The target was a DUF3088 family protein from Bacteroidota.

Target sequence: MALKATIHKDRLFLLNPNFKDERLGAESQFYFCPFNAMLEGVLHYYPELKDKLDITYVDFPRPRKPIIHFLGEENQGTPVLVLPSGQEHSTQLPVQQYRENRFIHGSEGIAAYLAEKYGIALIHP

Starting antibody Fv, numbered sequentially along each chain: VH: QVQLQQSGAELVKPGASVKISCKASGVVFNEAYMNWVKQRPGKGLEWIGQILEYFGTTNYNGKFKGKATLTADKSSSTAYMQLSSLSSEDSAVYFCARTNGNLYPYTMVYWGQGTSVTVSS VL: DIQMTQTTSSLSASLGDRVTISCRASQDIKNYLNWYQQKPDGTVKLLIYYASSLHSGVPSRFSGSGSGTDYSLTISNLEQEDIATYFCQQEYGLTFTFGGGTKLEIK

Predicted starting complex, target first:
């Protein structure tokens, strides 16, 4: 029997670049996700965040097991951030919930959360 | 939790154009695809295309290229589909359907209530 | 385009029955197969995604199975609210396509 872990740090799930997408049909064509890249840029600008976040990279295909562990099969999209247990946040943030876990899906919402909590710059509108 | 509200029914003449809307509300983020689906009376469902709301980039079913034009207003969380050069074949119910992810998976999770378009001479 | 075929266009069953609706793809779609329910009032809802994964809020009497080109939706313990038309849909190809639908009626 596994004990349920209490989340103490924000957990950021990012997508590895240079993936193939079978729907697009090109055997040699590699892609990156622009929304994940946006957050990689944030981490580049504010490298101190790397010590404050639990960052996990996943590959493009399902199942994305590290994400499923926290958010279930329906919430495997990236980028996604799982909030620490009991974390306060402003009501304007697009926080969703799966069982006991609260999360933010999407680069803009995550950037806003990081600015609110860690004091980095806001994403320019 | 996400709700999609489509504009009301349209009665239009052959040769005209119509623009229908789909507004997303609830806990919504704009890094998703909005899809459009056609259903003629007594017929199945046909996928028209999708728009990545954040960038406004589109992917169309080739059958609907030149017929449908998809746009989005990111600031109002509203997607639009314009149908041009209307004929009786365009009489149908049109649905918007939205993903829960930005690039993958492409599953149409949330559906609007449908908009009936009737083309009559 | 990938053709999706539901050979049974309508199906009659009794309350409490187990029914199975079939869907065949014209090529391997690697389990990128969804099932939708359309109620008589026109409302469309996702039931099953990725061949066998149950969408949140969908009763557990719905299940999906299959692989490759052959897929099925099973409804156990049929209830009155299950009167609807059921569509399969593939998201493997560039153009999404649907099966023709299977209308389920209670006799």
């Amino acid at each position: 029997m596994a004990l349920k872990a209490t989340i103490h740090k924000d957990r950021l799930f990012l997508l590895n670049p240079n993936f193939k997408d079978e729907r697009l049909g090109a055997e040699s064509q590699f892609y990156f996700c622009p929304f994940n890249a946006m957050l990689e840029g944030v981490l580049h600008y504010y490298p101190e965040l790397k010590d404050k976040l639990d960052i996990t990279y996943v590959d493009f295909p399902r199942p994305r097991k590290p994400i499923i562990h926290f958010l279930g099969e329906e919430n495997q999209g990236t980028p996604v951030l799982v909030l620490p247990s009991g974390q306060e946040h402003s009501t304007q943030l697009p926080v969703q919930q799966y069982r006991e876990n609260r999360f933010i899906h999407g680069s803009e919402g995550i950037a806003a959360y990081l600015a609110e909590k860690y004091g980095i710059a806001l994403i320019h509108p | 939790q996400v709700q999609l509200q489509q504009s009301g029914a349209e009665l239009v003449k052959p040769g005209a154009s119509v623009k229908i809307s789909c507004k997303a509300s609830g806990v919504v983020f704009n890094e998703a695809y909005m899809n459009w689906v056609k259903q003629r009376p007594g017929k199945g469902l046909e996928w028209i295309g999708q728009i990545l709301e954040y960038f406004g980039t589109t992917n169309y079913n080739g059958k609907f290229k030149g017929k449908a034009t998809l746009t989005a207003d990111k600031s109002s969380s509203t997607a639009y589909m314009q149908l041009s050069s209307l004929s009786s074949e365009d009489s149908a119910v049109y649905f918007c359907a939205r993903t829960n992810g930005n690039l993958y998976p492409y599953t149409m999770v949330y559906w609007g209530q449908g908009t009936s378009v009737t083309v009559s001479s | 385009d990938i053709q999706m075929t539901q050979t049974t266009s309508s199906l009659s069953a009794s309350l409490g029955d187990r029914v199975t609706i079939s869907c065949r793809a014209s090529q391997d779609i690697k389990n990128y197969l969804n099932w939708y329910q359309q109620k008589p009032d026109g409302t469309v809802k996702l039931l099953i995604y990725y061949a066998s994964s149950l969408h949140s809020g969908v009763p557990s009497r719905f299940s999906g199975s299959g692989s490759g080109t052959d897929y099925s939706l099973t409804i156990s313990n049929l209830e009155q609210e299950d009167i609807a038309t059921y569509f399969c849909q593939q998201e493997y190809g560039l153009t999404f396509t649907f099966g023709g639908g299977t209308k389920l009626e209670i006799k």

All structures and binding outcomes here were computed, and none was measured.

The first step was VL S53K, at a CDR-L2 serine with no steady hold on the target. With this swap, the Fv was predicted to bind more tightly, and it became the working design. The lysine formed a salt bridge with target E73, probably helping because its long, positive side chain reached an acid that serine could not.

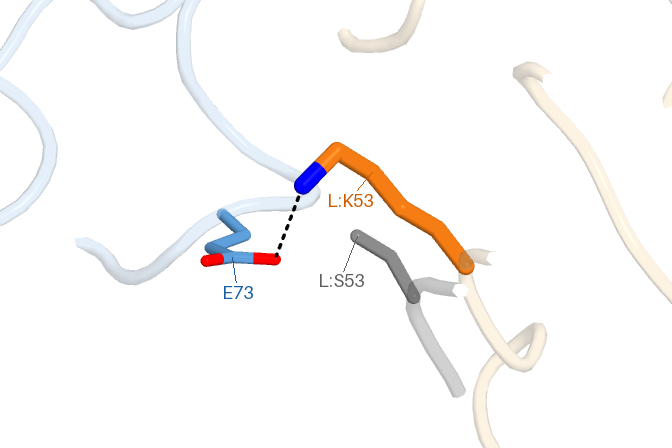
VL S53K beside target E73, with the old side chain gray, the new one orange and target residues blue. Only one of the repeated predictions is pictured each time, with dashes for its possible hydrogen bonds; the discussion ignores those that don't recur across predictions.

Next came VH E31T, VH Y106K and VL L94F together. VH E31 had packed against target F35 and G106 and hydrogen-bonded to S107 and the E108 backbone, while VH Y106 lay against target R23 and VL L94 against target L24. Predicted binding dropped sharply, and the swaps were discarded. No reliable pose emerged. Shortening the glutamate or putting lysine beside an arginine could have hurt, but neither was isolated.

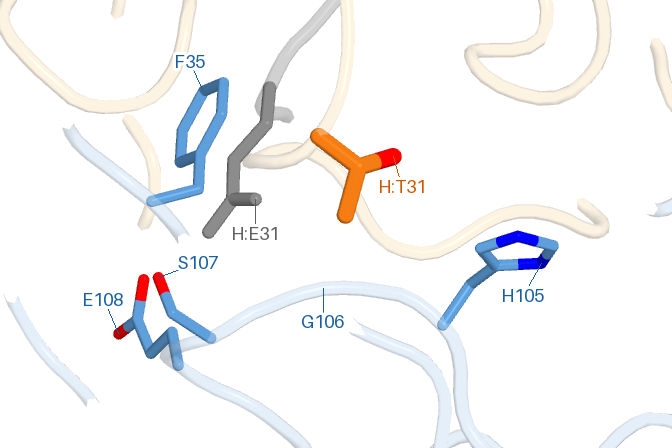
VH E31T with target F35, H105, G106, S107 and E108.

The third step combined VH L103W, Y104R and Y106L in CDR-H3. The leucine had touched target E74 and made a backbone hydrogen bond to R62, and the tyrosines had rested on target R62 and R23, respectively. The variant was predicted to fall far behind the working design. The tryptophan settled against target R62, Q76 and G77, the arginine against R23 and F60, and the new leucine only grazed R23. Neighboring VH N102 lost its contacts with target N75, Q76 and H105, suggesting that the loop had been dislodged.

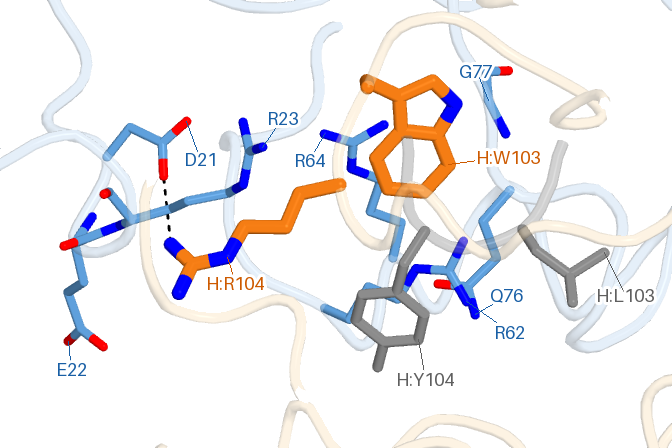
VH L103W and Y104R, with the old binder overlaid on the new pose, near target R23, R62, Q76 and G77.

VL H55K replaced a CDR-L2 histidine that hydrogen-bonded to target E74. Modelled binding became neither tighter nor weaker, so histidine stayed. The lysine made a salt bridge with the same glutamate, and exchanging one polar contact for another apparently added little.

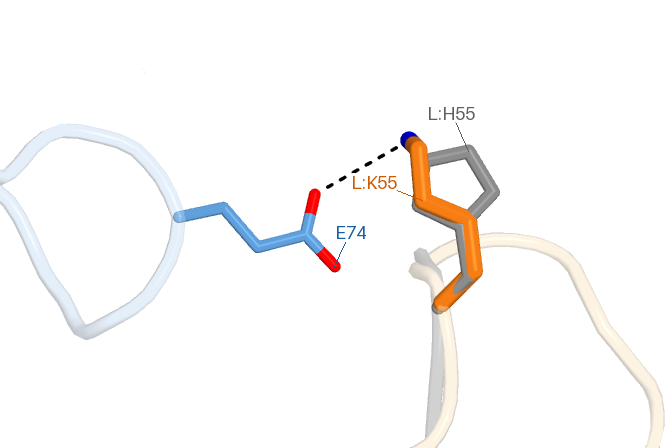
VL H55K beside target E74.

VH Y104N changed the CDR-H3 tyrosine lying against target R62. Predicted binding rose, and the swap joined the working design. The asparagine hardly reached R62, but VH V28 now met target P94, the VH G101 backbone hydrogen-bonded to target H105, and VH N102 switched its hydrogen bond from target H105 to Q96. VH N30 lost its bond to target E108. Removing the ring may have let the loop settle better.

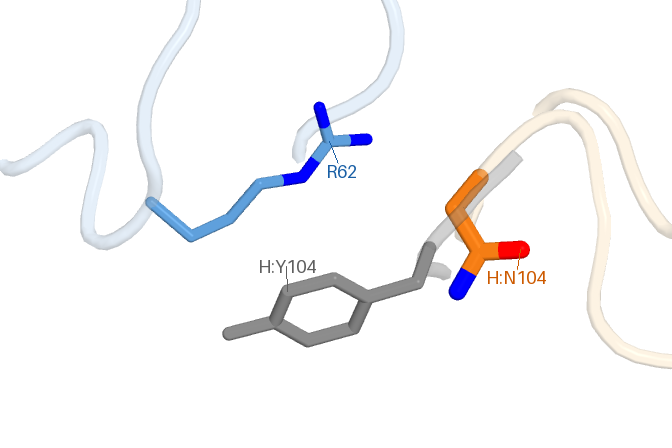
VH Y104N beside target R62.

The sixth step was VH N102L. This CDR-H3 asparagine had hydrogen-bonded to target N75 and Q96, packed against N75 and H105, and paired its backbone with those of Q76 and G77. The model placed the variant far behind the working design. The leucine lay against target F35 instead, and the VH G101 bond to target H105 disappeared. In this loop, the asparagine's polar contacts seemed to keep the backbone pairing in place.

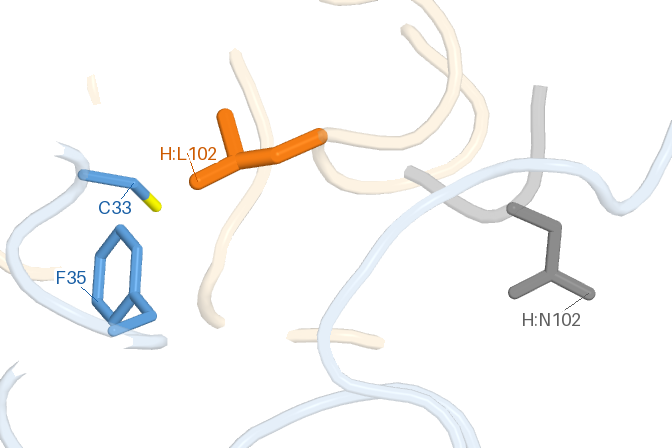
VH N102L, with the old binder overlaid on the new pose, near target C33 and F35.

VH N102F put an aromatic ring in place of the same asparagine and its network around target N75. The Fv became a weaker binder in the prediction, and asparagine was retained. The phenylalanine moved to target C33 and F35, and the backbone pairing and the VH G101 bond were again lost. Hydrophobic packing there apparently could not replace them.

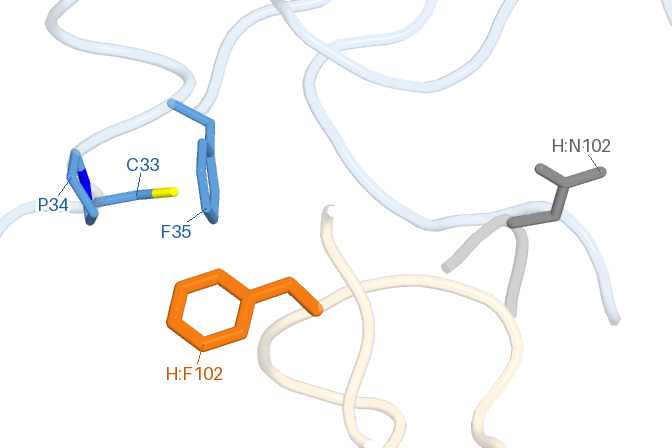
VH N102F, with the old binder overlaid on the new pose, near target C33, P34 and F35.

The eighth step combined VH F29S, G101P and N102L. VH F29, in CDR-H1, had packed on target H105, VH G101 had bonded to it through the backbone, and VH N102 still held the target's N75–G77 loop. Computed binding rose, and all three swaps were carried forward.

The serine hydrogen-bonded to target H105 and the proline packed against it. This time the leucine kept the backbone pairing with target Q76 and G77 while nestling against N75, F103 and H105. VH N30 also regained target E108. Since leucine alone had fared badly, it evidently depended on one or both companions. Proline may have stiffened the loop, or serine may have made room.

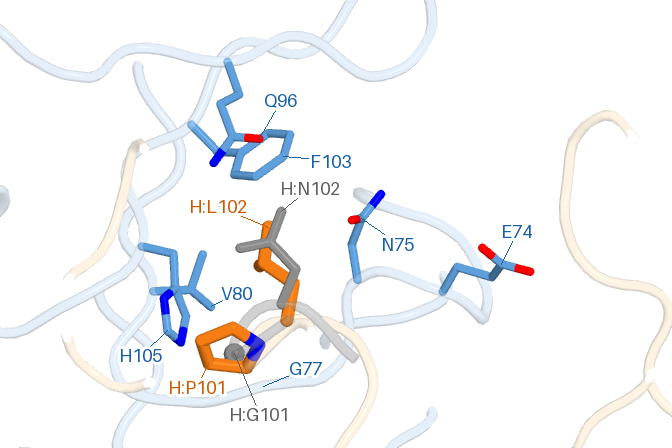
VH N102L and G101P near target N75, G77, F103 and H105.

VL F96Q replaced a CDR-L3 phenylalanine that only brushed target R23. The variant was predicted to be level with the working design and was not kept. Glutamine found no lasting contact, so the ring had probably contributed little.

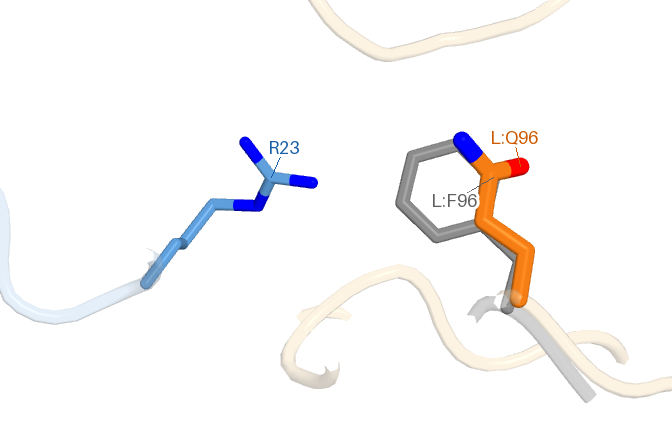
VL F96Q near target R23.

VH E31F, L102N and L103D followed. VH E31 had engaged target F35, G106 and S107, VH L102 had held the site around target N75 and F103, and VH L103 had contacted target R62 and E74. The Fv became a much weaker predicted binder, and the set was dropped. The model could not place it with confidence. Lost hydrogen bonds to target S107 or an aspartate near target E74 were plausible causes, but could not be separated.

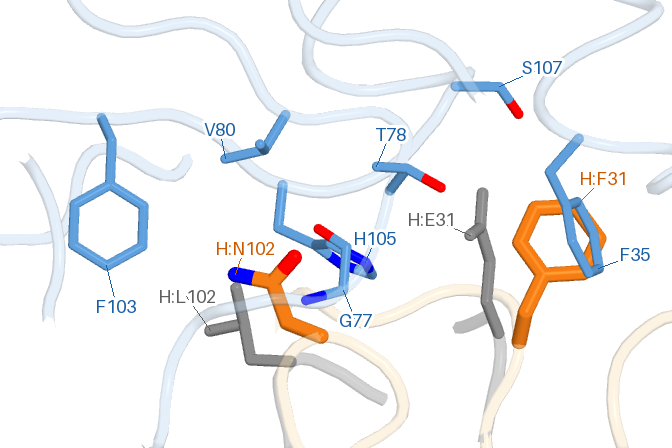
VH L102N and E31F, with the variant overlaid on the earlier pose, near target F35, G77, F103, H105 and S107.

VH V28H changed a CDR-H1 valine resting on target Q96. Predicted binding stayed level, and valine remained. Histidine touched target P94 as well as Q96, but extra contact at this edge seemed to be worth little.

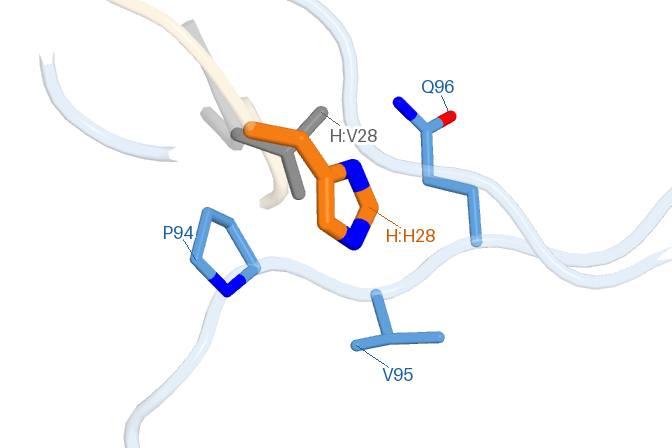
VH V28H beside target P94, V95 and Q96.

The twelfth step combined VL Y92D, L94I and F96Q in CDR-L3, where the tyrosine had packed on target E22 and R23, the leucine on L24, and the phenylalanine only lightly on R23. The set came out even with the working design in the model and was not adopted. Aspartate kept only faint contact, isoleucine still met target L24, and glutamine had no steady partner. New hydrogen bonds from VL K30 to the target E22 backbone and from the VL G93 backbone to target R23 may have offset the lost packing.

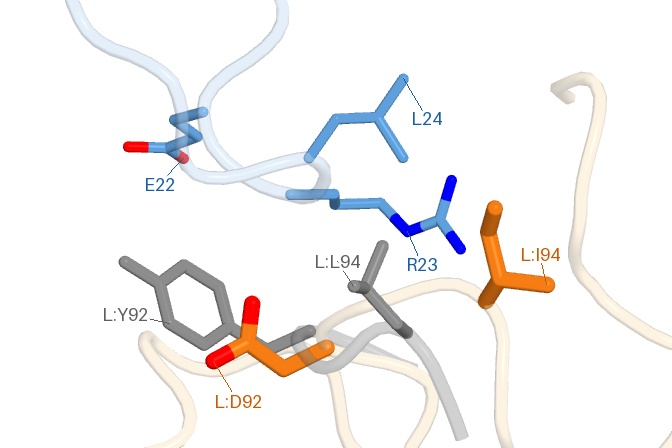
VL Y92D and L94I near target E22, R23 and L24.

VH V28L, VH P101L and VL E91K were then tried together. The valine had touched target Q96, the proline had packed on target H105, and the glutamate's backbone had bonded to target R23. Predicted binding weakened, so the working design stood. VH L28 reached target P94 and Q96, and VL K91 kept the backbone bond, but VH L101 only skimmed target F35, G77 and H105. VH N30 lost target E108, and VL Y92 lost target E22. Removing proline may have loosened CDR-H3, though a lysine near target R23 could also have cost something.

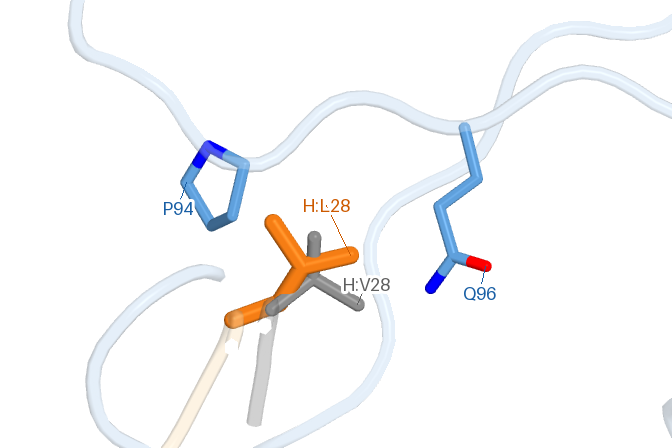
VH V28L beside target P94 and Q96.

The next step made VH V28T, VL K53N and VL Y92F, at residues that respectively touched target Q96, formed the salt bridge with E73, and packed on E22 and R23. Computed binding held steady, and none was kept. Threonine added a hydrogen bond to target Q96, phenylalanine preserved the ring packing, and asparagine lost E73. A gain may have masked that loss, or the bridge may have mattered less by then.

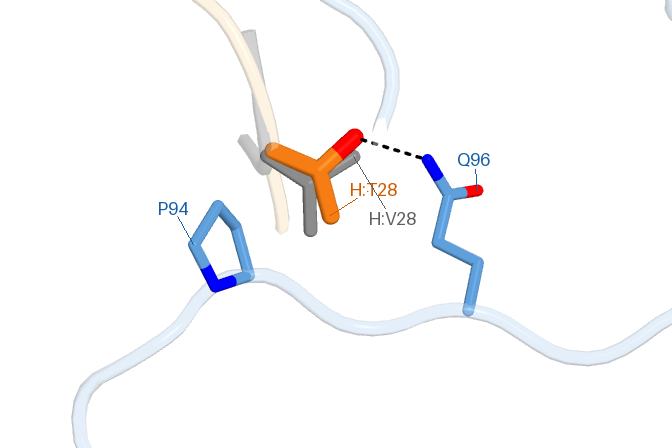
VH V28T beside target P94 and Q96.

VH Y106F removed the hydroxyl from the CDR-H3 tyrosine lying against target R23. It was predicted to tie with the working design, which kept tyrosine. Phenylalanine packed on the same arginine, suggesting that the hydroxyl was dispensable.

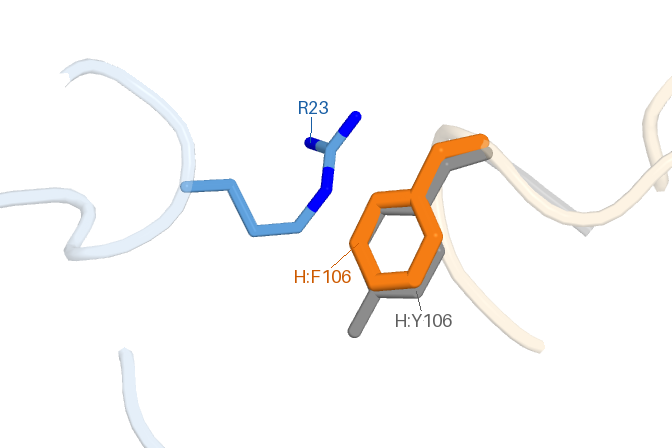
VH Y106F beside target R23.

The best design overall came from the eighth step. It carried VH F29S, G101P, N102L and Y104N with VL S53K, and was predicted to bind far better than the start, with a confidently modelled interface.

Final sequence: VH: QVQLQQSGAELVKPGASVKISCKASGVVSNEAYMNWVKQRPGKGLEWIGQILEYFGTTNYNGKFKGKATLTADKSSSTAYMQLSSLSSEDSAVYFCARTNPLLNPYTMVYWGQGTSVTVSS VL: DIQMTQTTSSLSASLGDRVTISCRASQDIKNYLNWYQQKPDGTVKLLIYYASKLHSGVPSRFSGSGSGTDYSLTISNLEQEDIATYFCQQEYGLTFTFGGGTKLEIK

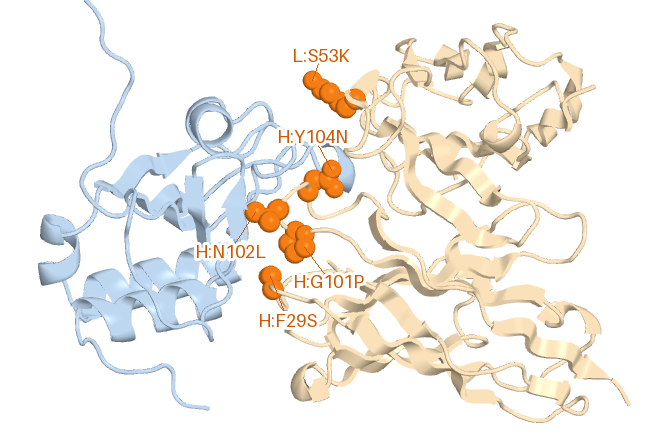
The final complex, with the target pale blue, the binder pale orange and side chains that differ from the start as orange spheres.

The predictions favored a CDR-H3 whose backbone at VH 102 paired with target Q76 and G77. Leucine suited that position when accompanied by proline at VH 101 and serine at VH 29, both contacting target H105. Otherwise, asparagine did better than either hydrophobic residue tried. At VH 104, asparagine was preferred to tyrosine.

Around this core, target F35 was covered by VH E31 and by VH L52, Y54 and F55, the latter three untested. Target E73 favored lysine at VL 53, E74 accepted histidine or lysine at VL 55, and R23 accepted either aromatic tried at VH 106. VH 28 and VL 92, 94 and 96 tolerated some change without predicted gain. The changes to avoid were a lone hydrophobic swap at VH 102 and, less certainly because they were tried only in combinations, replacing VH E31, P101 or L103.